# Edits to a helical minibinder against endoribonuclease YbeY

A phenylalanine in a loop, directly beside an aspartate, is the most distinctive residue of this site on endoribonuclease YbeY from a candidate division WOR-3 bacterium. The site extends across neighbouring strands to a helix bearing phenylalanines and lysines. All structures and binding effects described here were computed, not observed.

Target sequence: MIKAMLPGRPLSQKLLKPTKKKVKVNIFGIKNGKLKKEITKLINQILKKEKIKTKELNLIICDDEFIKKLNRKFLKRNYPTDVLAFNFDKDFLGEIYVSKDQALKQAKEDKVKYTYRLKYLILHGLFHLLSYSHSEMERLIVKYL

Starting binder: MSEAIEKALEKLELLLEIVKKLFSDASKSPKSDFKAPEKKKEAKKRIRALLRAQRDLLEKVFN

This is the structural model for those sequences.
């Protein structure tokens, strides 16, 4: 077999390239493993493209009852009650809470798939953690979905 | 079963409130006190311990 056609393998090129560090996305409230992997991949792609260095975040898919309790406890500015985001620090970006009930309602209203609207709300929370304006969020979410 | 889940959700809400306050307090303190080093580092250590406990509770409630 012709494996050594080039003078010396470019092993040094592979060793010089830094290994990618994946952000740990702890997902709660979703049992579908394929969907969890899709969401994790999507969030990591966005964080890389936006040049965000962090190590970890939590994503909690909950119901209207729970997110309403959280909303009452915390002052929310320019947030719908469908998504709440709490920014922490550099290494632990924060936590995103998304109501699955609101994702379903909005999916029906806008005639889109539930999983599309769920991802939309997740990204809305993510960009809020990253301190984007609402107008920036809408354009960026559509770009990545 | 539903009552037990509701009580766990109340505990998660309380933990989140504590964590958020601790992060906010840690952000405010260091500006006037260049040499209040241990309080800030200790607060961050407590925050991470609380976040670990929160993760364990989230795992139990939401799988």
């Amino acid at each position: 077999m012709i494996k050594a056609m080039l003078p010396g393998r470019p092993l040094s090129q592979k060793l010089l390239k830094p290994t990618k560090k994946k952000v740990k996305v702890n997902i709660f409230g979703i049992k579908n493993g394929k969907l969890k992997k899709e969401i994790t991949k999507l969030i990591n792609q966005i964080l890389k493209k936006e040049k965000i260095k962090t190590k970890e975040l939590n994503l909690i898919i909950c119901d209207d009852e729970f997110i309403k309790k959280l909303n009452r406890k915390f002052l929310k500015r320019n947030y719908p009650t469908d998504v709440l985001a709490f920014n922490f620090d550099k290494d632990f970006l924060g936590e995103i809470y998304v109501s699955k009930d609101q994702a379903l309602k909005q999916a029906k209203e806008d005639k889109v798939k539930y999983t599309y609207r769920l991802k939309y709300l997740i990204l809305h929370g993510l960009f809020h953690l990253l301190s984007y304006s609402h107008s920036e969020m809408e354009r960026l979410i559509v770009k990545y979905l | 079963m539903s009552e037990a889940i509701e009580k766990a959700l109340e505990k998660l809400e309380l933990l989140l409130e504590i964590v958020k306050k601790l992060f906010s307090d840690a952000s405010k303190s260091p500006k006037s006190d260049f040499k209040a080093p241990e309080k800030k580092k200790e607060a961050k250590k407590r925050i991470r311990a609380l976040l670990r406990a929160q993760r364990d509770l989230l795992e139990k409630v939401f799988n």

The binder presented two helices to the target. Each variant was made from, and compared with, the working design, the best one up to that point. Edits always refer to the binder.

## 1. Phe23Trp

Phe23Trp was predicted to bind worse and was dropped. Phe23, in the first helix, had rested against target Phe88 and Asp89. The variant could not be placed reliably, so poor accommodation of the larger ring is only a possibility.

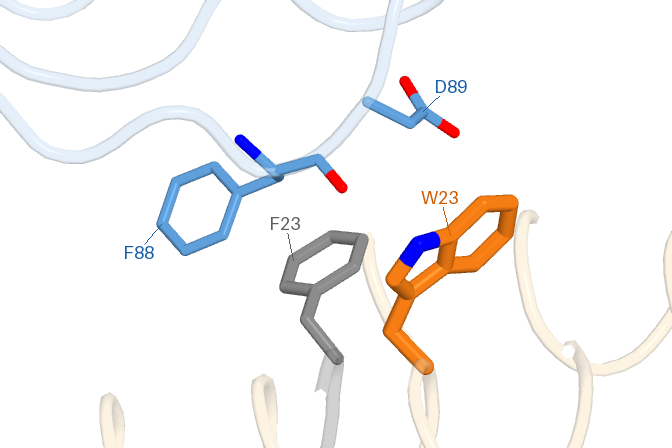
Phe23Trp beside target Phe88 and Asp89, with the old side chain gray, the new one orange and target residues blue. Throughout, dashed lines are the polar contacts of just the one model drawn; the text counts only contacts that most of the models share.

## 2. Glu13Ile

Glu13Ile was far superior by the score and became the working design. The first-helix glutamate had lain against target Lys69 and Lys73 without forming a salt bridge. Isoleucine kept that contact and added target Phe66. A nonpolar side chain probably suited the aromatic ring and the lysines' hydrocarbon stems better.

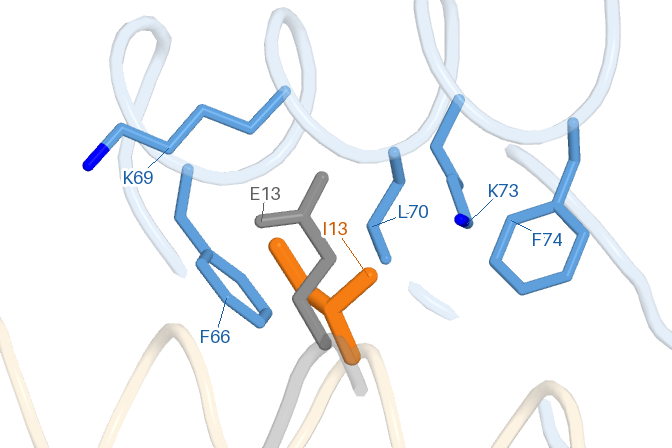
Glu13Ile with target Phe66, Lys69, Leu70, Lys73 and Phe74.

## 3. Ile47Asn

Ile47Asn underperformed badly in silico and was discarded. Neither residue at this second-helix position touched the target consistently, so contacts did not explain the loss. Asparagine, polar and a poor helix former, may have destabilized the binder.

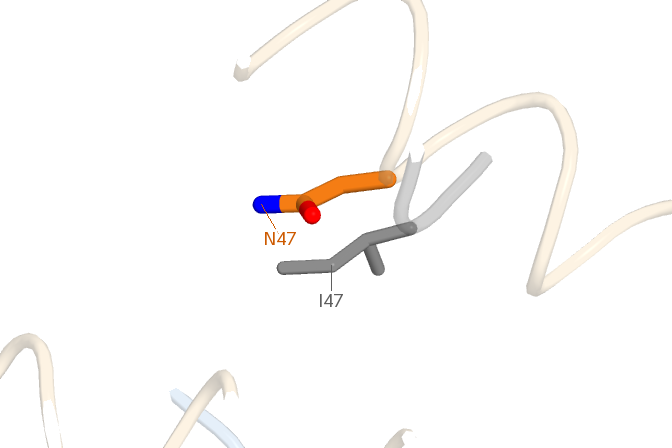
Ile47Asn, with no target residue close enough to draw.

## 4. Leu9Arg

Leu9Arg was more likely to bind, by the model, and was carried forward. Leucine, in the first helix, had contacted target Phe66. Arginine preserved this and formed salt bridges with target Asp63 and Glu65, apparently serving both the ring and its acidic neighbours. Binder Phe62 also gained a backbone hydrogen bond to target Gly29.

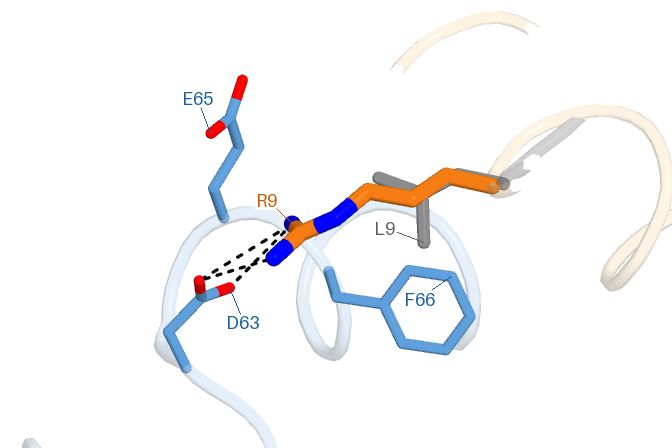
Leu9Arg with target Asp63, Glu65 and Phe66.

## 5. Glu10Ile + Leu16Gln

Glu10Ile + Leu16Gln was predicted to bind much worse and was rejected. In the first helix, Glu10 had paired with target Lys69, while Leu16 sat among target Phe74, Phe86, Phe88 and Tyr97. No dependable binding arrangement emerged. Losing the salt bridge or putting an amide among aromatic rings could each have been responsible.

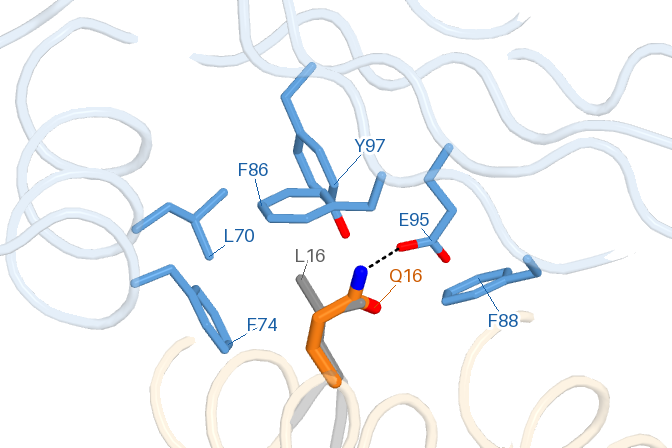
Leu16Gln with target Leu70, Phe74, Phe86, Phe88, Glu95 and Tyr97.

## 6. Arg9Gln

Arg9Gln was inferior by the score, so arginine stayed. Glutamine still touched target Phe66 and hydrogen-bonded to target Lys69, but the salt bridges to target Asp63 and Glu65 vanished. Binder Glu6 and Glu10 also lost theirs to that lysine. With both leucine and glutamine trailing arginine, positive charge appeared useful here.

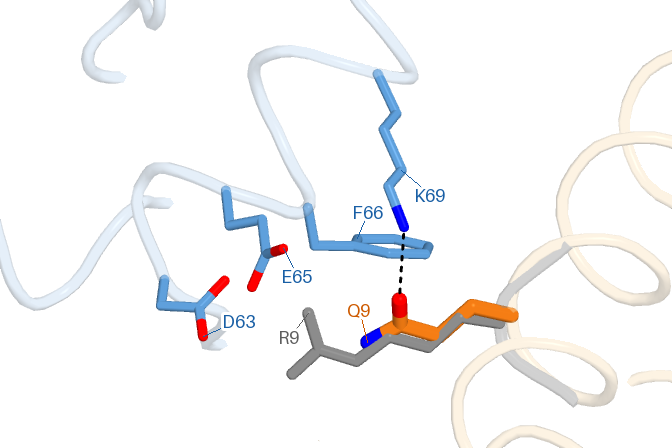
Arg9Gln with target Asp63, Glu65, Phe66 and Lys69.

## 7. Met1Leu + Phe62Tyr

With Met1Leu + Phe62Tyr, binding was far less likely, by the model, and neither edit was kept. Terminal Met1 had only grazed target Glu65. Phe62, ending the second helix, had nestled against target Phe28, Ile60, Cys62 and Phe66. The variant's position on the target was uncertain. A hydroxyl may fit that nonpolar patch poorly, although the edits were not separated.

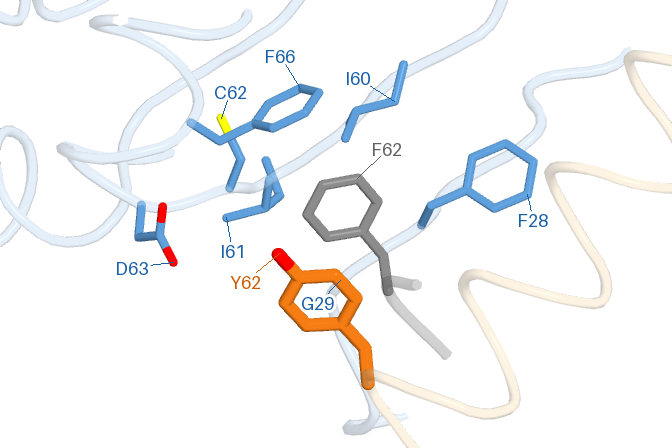
Phe62Tyr, laid onto the earlier design's pose, with target Phe28, Gly29, Ile60, Ile61, Cys62, Asp63 and Phe66.

## 8. Ile13Met

Ile13Met underperformed in silico and was set aside. Methionine matched isoleucine's contacts with target Phe66, Lys69 and Lys73 and also reached target Leu70, so lost contacts were not the explanation. The more rigid isoleucine may settle into place at a lower entropic cost.

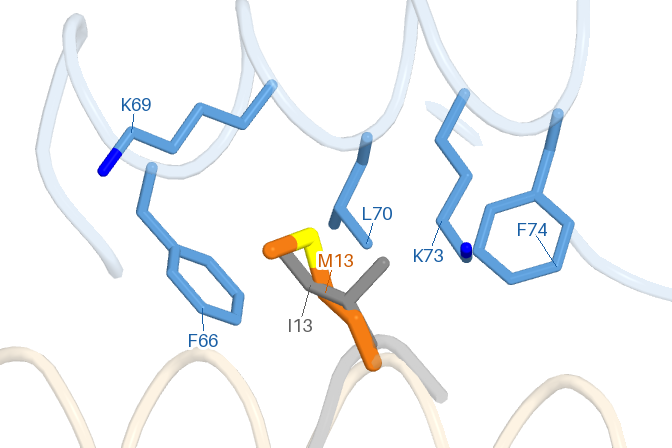
Ile13Met with target Phe66, Lys69, Leu70, Lys73 and Phe74.

## 9. Glu10Asn + Leu12Arg

Glu10Asn + Leu12Arg was far inferior by the score and was abandoned. Asn10 only brushed target Lys69, the glutamate's former salt-bridge partner. Arg12, also in the first helix, traded leucine's contact with target Phe66 for a salt bridge to target Glu95, while binder Gln54 lost its hydrogen bond to that glutamate. The new pairing apparently did not offset the combined losses.

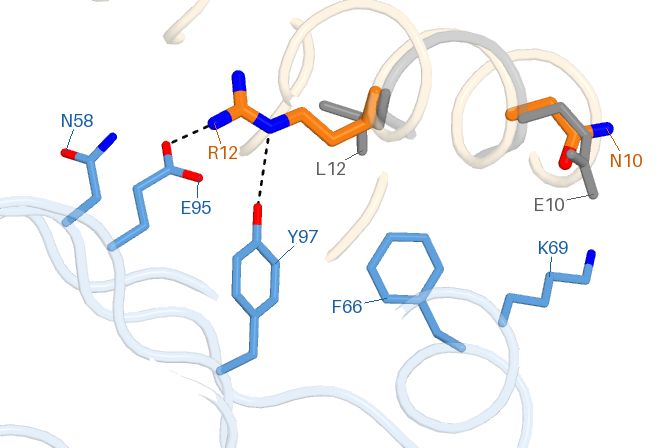
Glu10Asn + Leu12Arg with target Asn58, Phe66, Lys69, Glu95 and Tyr97.

## 10. Phe23Leu + Leu58Gln

Phe23Leu + Leu58Gln was predicted to bind worse, leaving the working design unchanged. Leu23 kept target Phe88 but lost target Asp89. In the second helix, Gln58 retained leucine's contacts with target Phe28 and Ile60 and added a hydrogen bond to target Glu95. Binder Phe62 lost its backbone bond to target Gly29. Burying an amide against nonpolar residues may have been costly, but either edit could have contributed.

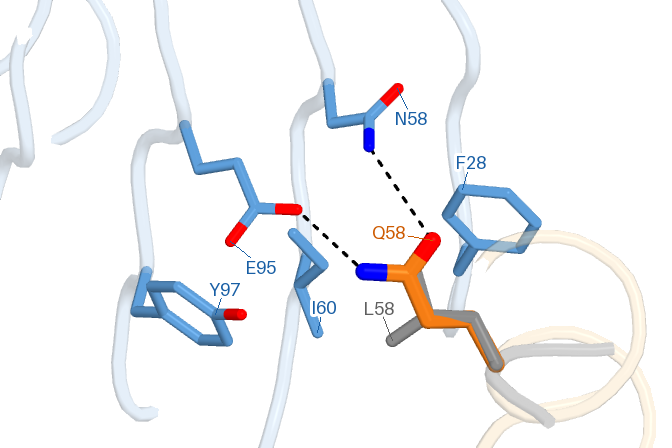
Leu58Gln with target Phe28, Asn58, Ile60, Glu95 and Tyr97.

## 11. Val19Met + Phe23His

Val19Met + Phe23His outperformed the working design in silico and replaced it. Both first-helix positions stayed against target Phe88. His23 gave up target Asp89 but hydrogen-bonded to the Phe88 backbone, which a phenylalanine side chain cannot do. Binder Lys20 gained contact with target Phe88 and a hydrogen bond to the backbone of target Asn87. A closer fit to this loop plausibly helped, though neither edit could be credited alone.

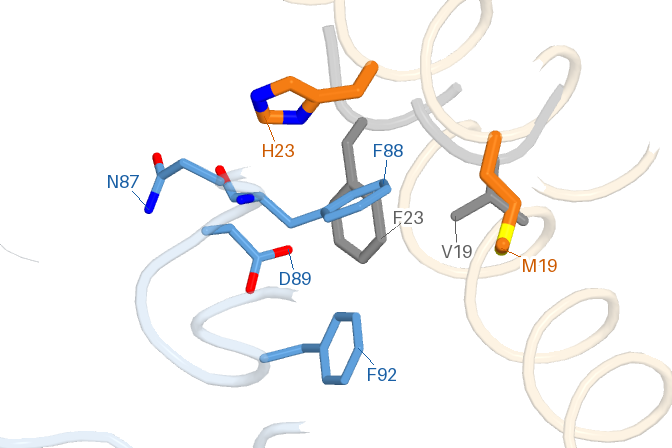
Val19Met + Phe23His with target Asn87, Phe88, Asp89 and Phe92.

## 12. Arg55Ser

Arg55Ser was less likely to bind, by the model, and was not retained. Despite lying near positively charged target Lys24, the second-helix arginine had covered target Phe28, hydrogen-bonded to target Asn26 and formed a salt bridge with target Glu56. Serine only skimmed target Phe28 and Asn58, and was probably too short to replace those interactions.

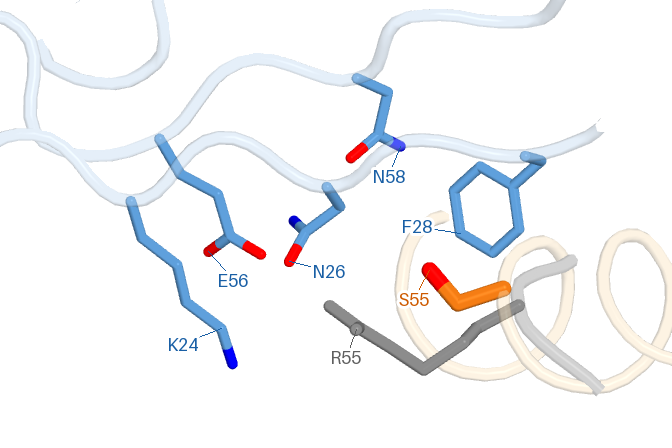
Arg55Ser with target Lys24, Asn26, Phe28, Glu56 and Asn58.

## 13. Lys44Arg

Lys44Arg was about level by the score, and lysine remained. Arginine, in the second helix, kept contact with target Asp89 but lost lysine's salt bridge to target Asp91. Binder Lys20 also lost its bond to target Asn87. Neither interaction therefore seemed decisive.

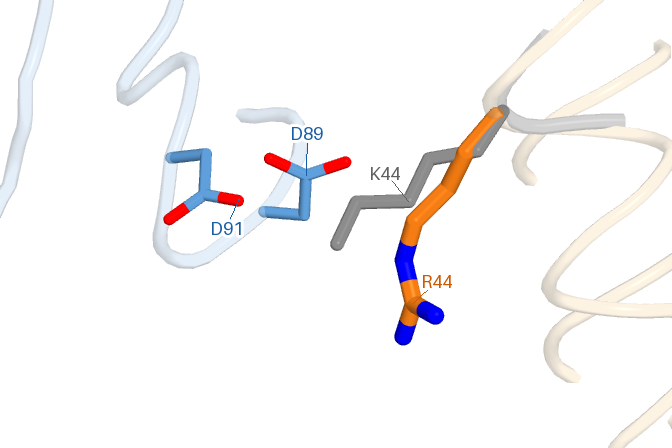
Lys44Arg with target Asp89 and Asp91.

## 14. Met19Ser

Met19Ser was predicted to bind worse and was dropped. Both side chains touched target Phe88, so the contacts alone did not distinguish them. Small, polar serine presumably covered less of the ring and supported the helix less well.

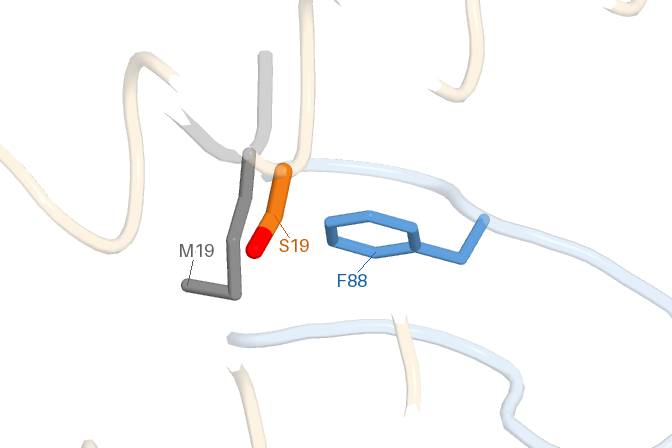
Met19Ser with target Phe88.

## 15. Val61Ile

Val61Ile underperformed by a wide margin in silico and was discarded. Neither residue, near the end of the second helix, made lasting contact with the target. Binder Asn63 gained contact with target Phe28, and binder Lys20 lost its bond to target Asn87, but these shifts did not explain so large an effect.

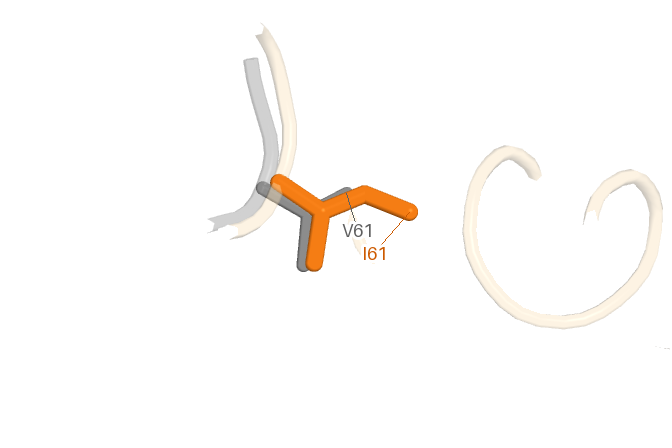
Val61Ile, with no target residue near enough to show.

## 16. Glu17Ile + Leu58Phe

Glu17Ile + Leu58Phe was inferior by the score and was not adopted. Ile17, in the first helix, kept target Phe74 but lost glutamate's salt bridge to target Lys73. Phe58 added target Tyr97 to leucine's contacts with target Phe28 and Ile60. The missing charge pair or the bulkier ring might have caused the decline.

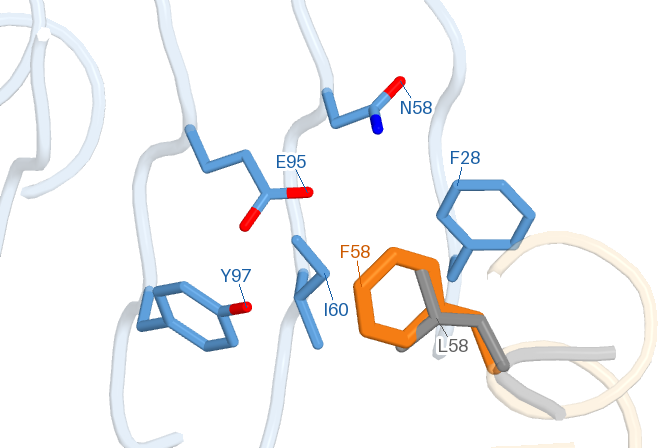
Leu58Phe with target Phe28, Asn58, Ile60, Glu95 and Tyr97.

## 17. Arg55Thr

Arg55Thr was predicted to bind much worse, so arginine was kept. Threonine touched target Phe28 but, like serine, lacked arginine's bonds to target Asn26 and Glu56. Binder Glu10 also lost its salt bridge to target Lys69. Both substitutions suggested a need for reach and charge, and threonine's branching may additionally have strained the helix.

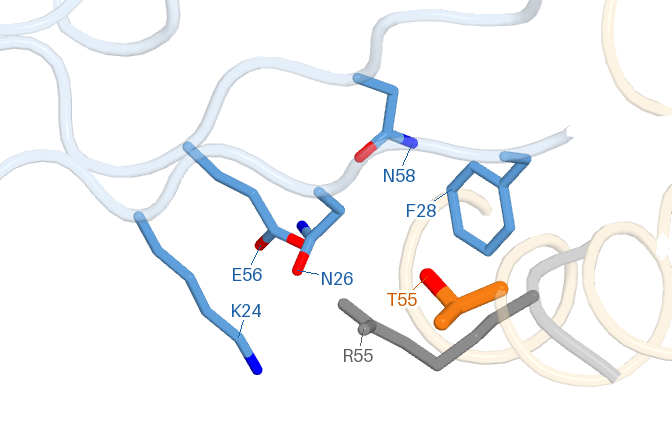
Arg55Thr with target Lys24, Asn26, Phe28, Glu56 and Asn58.

## The final design

The best design came from variant 11 and carried Leu9Arg + Glu13Ile + Val19Met + Phe23His. It was predicted to bind far better than the starting binder, with a confidently modelled interface.

Final binder: MSEAIEKAREKLILLLEIMKKLHSDASKSPKSDFKAPEKKKEAKKRIRALLRAQRDLLEKVFN

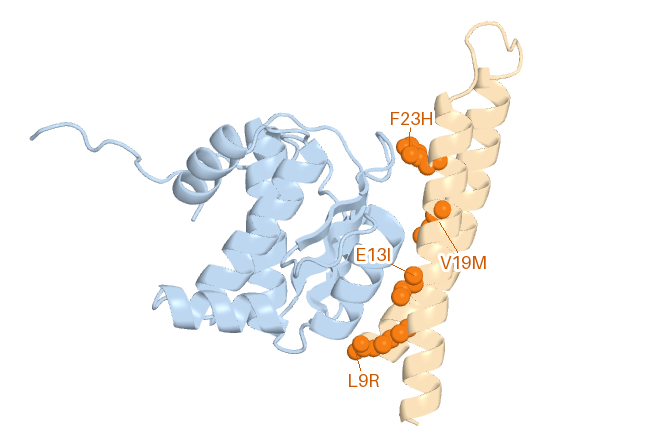
The final complex, with the target pale blue, the binder pale orange and side chains that differ from the start as orange spheres.

## What the target wants from a binder

The predictions favored nonpolar side chains over the target's aromatic surface. Binder Ile13 against target Phe66 and the lysine stems had the clearest support. Binder Leu12, Leu16, Leu58 and Phe62 completed this layer, although they were changed only in paired edits. Around target Phe88, the favored combination was binder Met19 with His23, a compact ring able to hydrogen-bond to the backbone.

At the margins, the predictions favored long, positive side chains that touch a ring while reaching an acid: binder Arg9 over target Phe66 toward Asp63 and Glu65, and binder Arg55 over target Phe28 toward Glu56. Binder Glu10 and Glu17 complemented target Lys69 and Lys73, with less direct support, while binder position 44 accepted lysine or arginine.

They argued against tryptophan at binder position 23, serine at 19, short side chains at 55 and, more tentatively, polar groups within the nonpolar layer. They also favored leaving binder Ile47 and Val61 intact, since edits there were costly despite little direct contact with the target.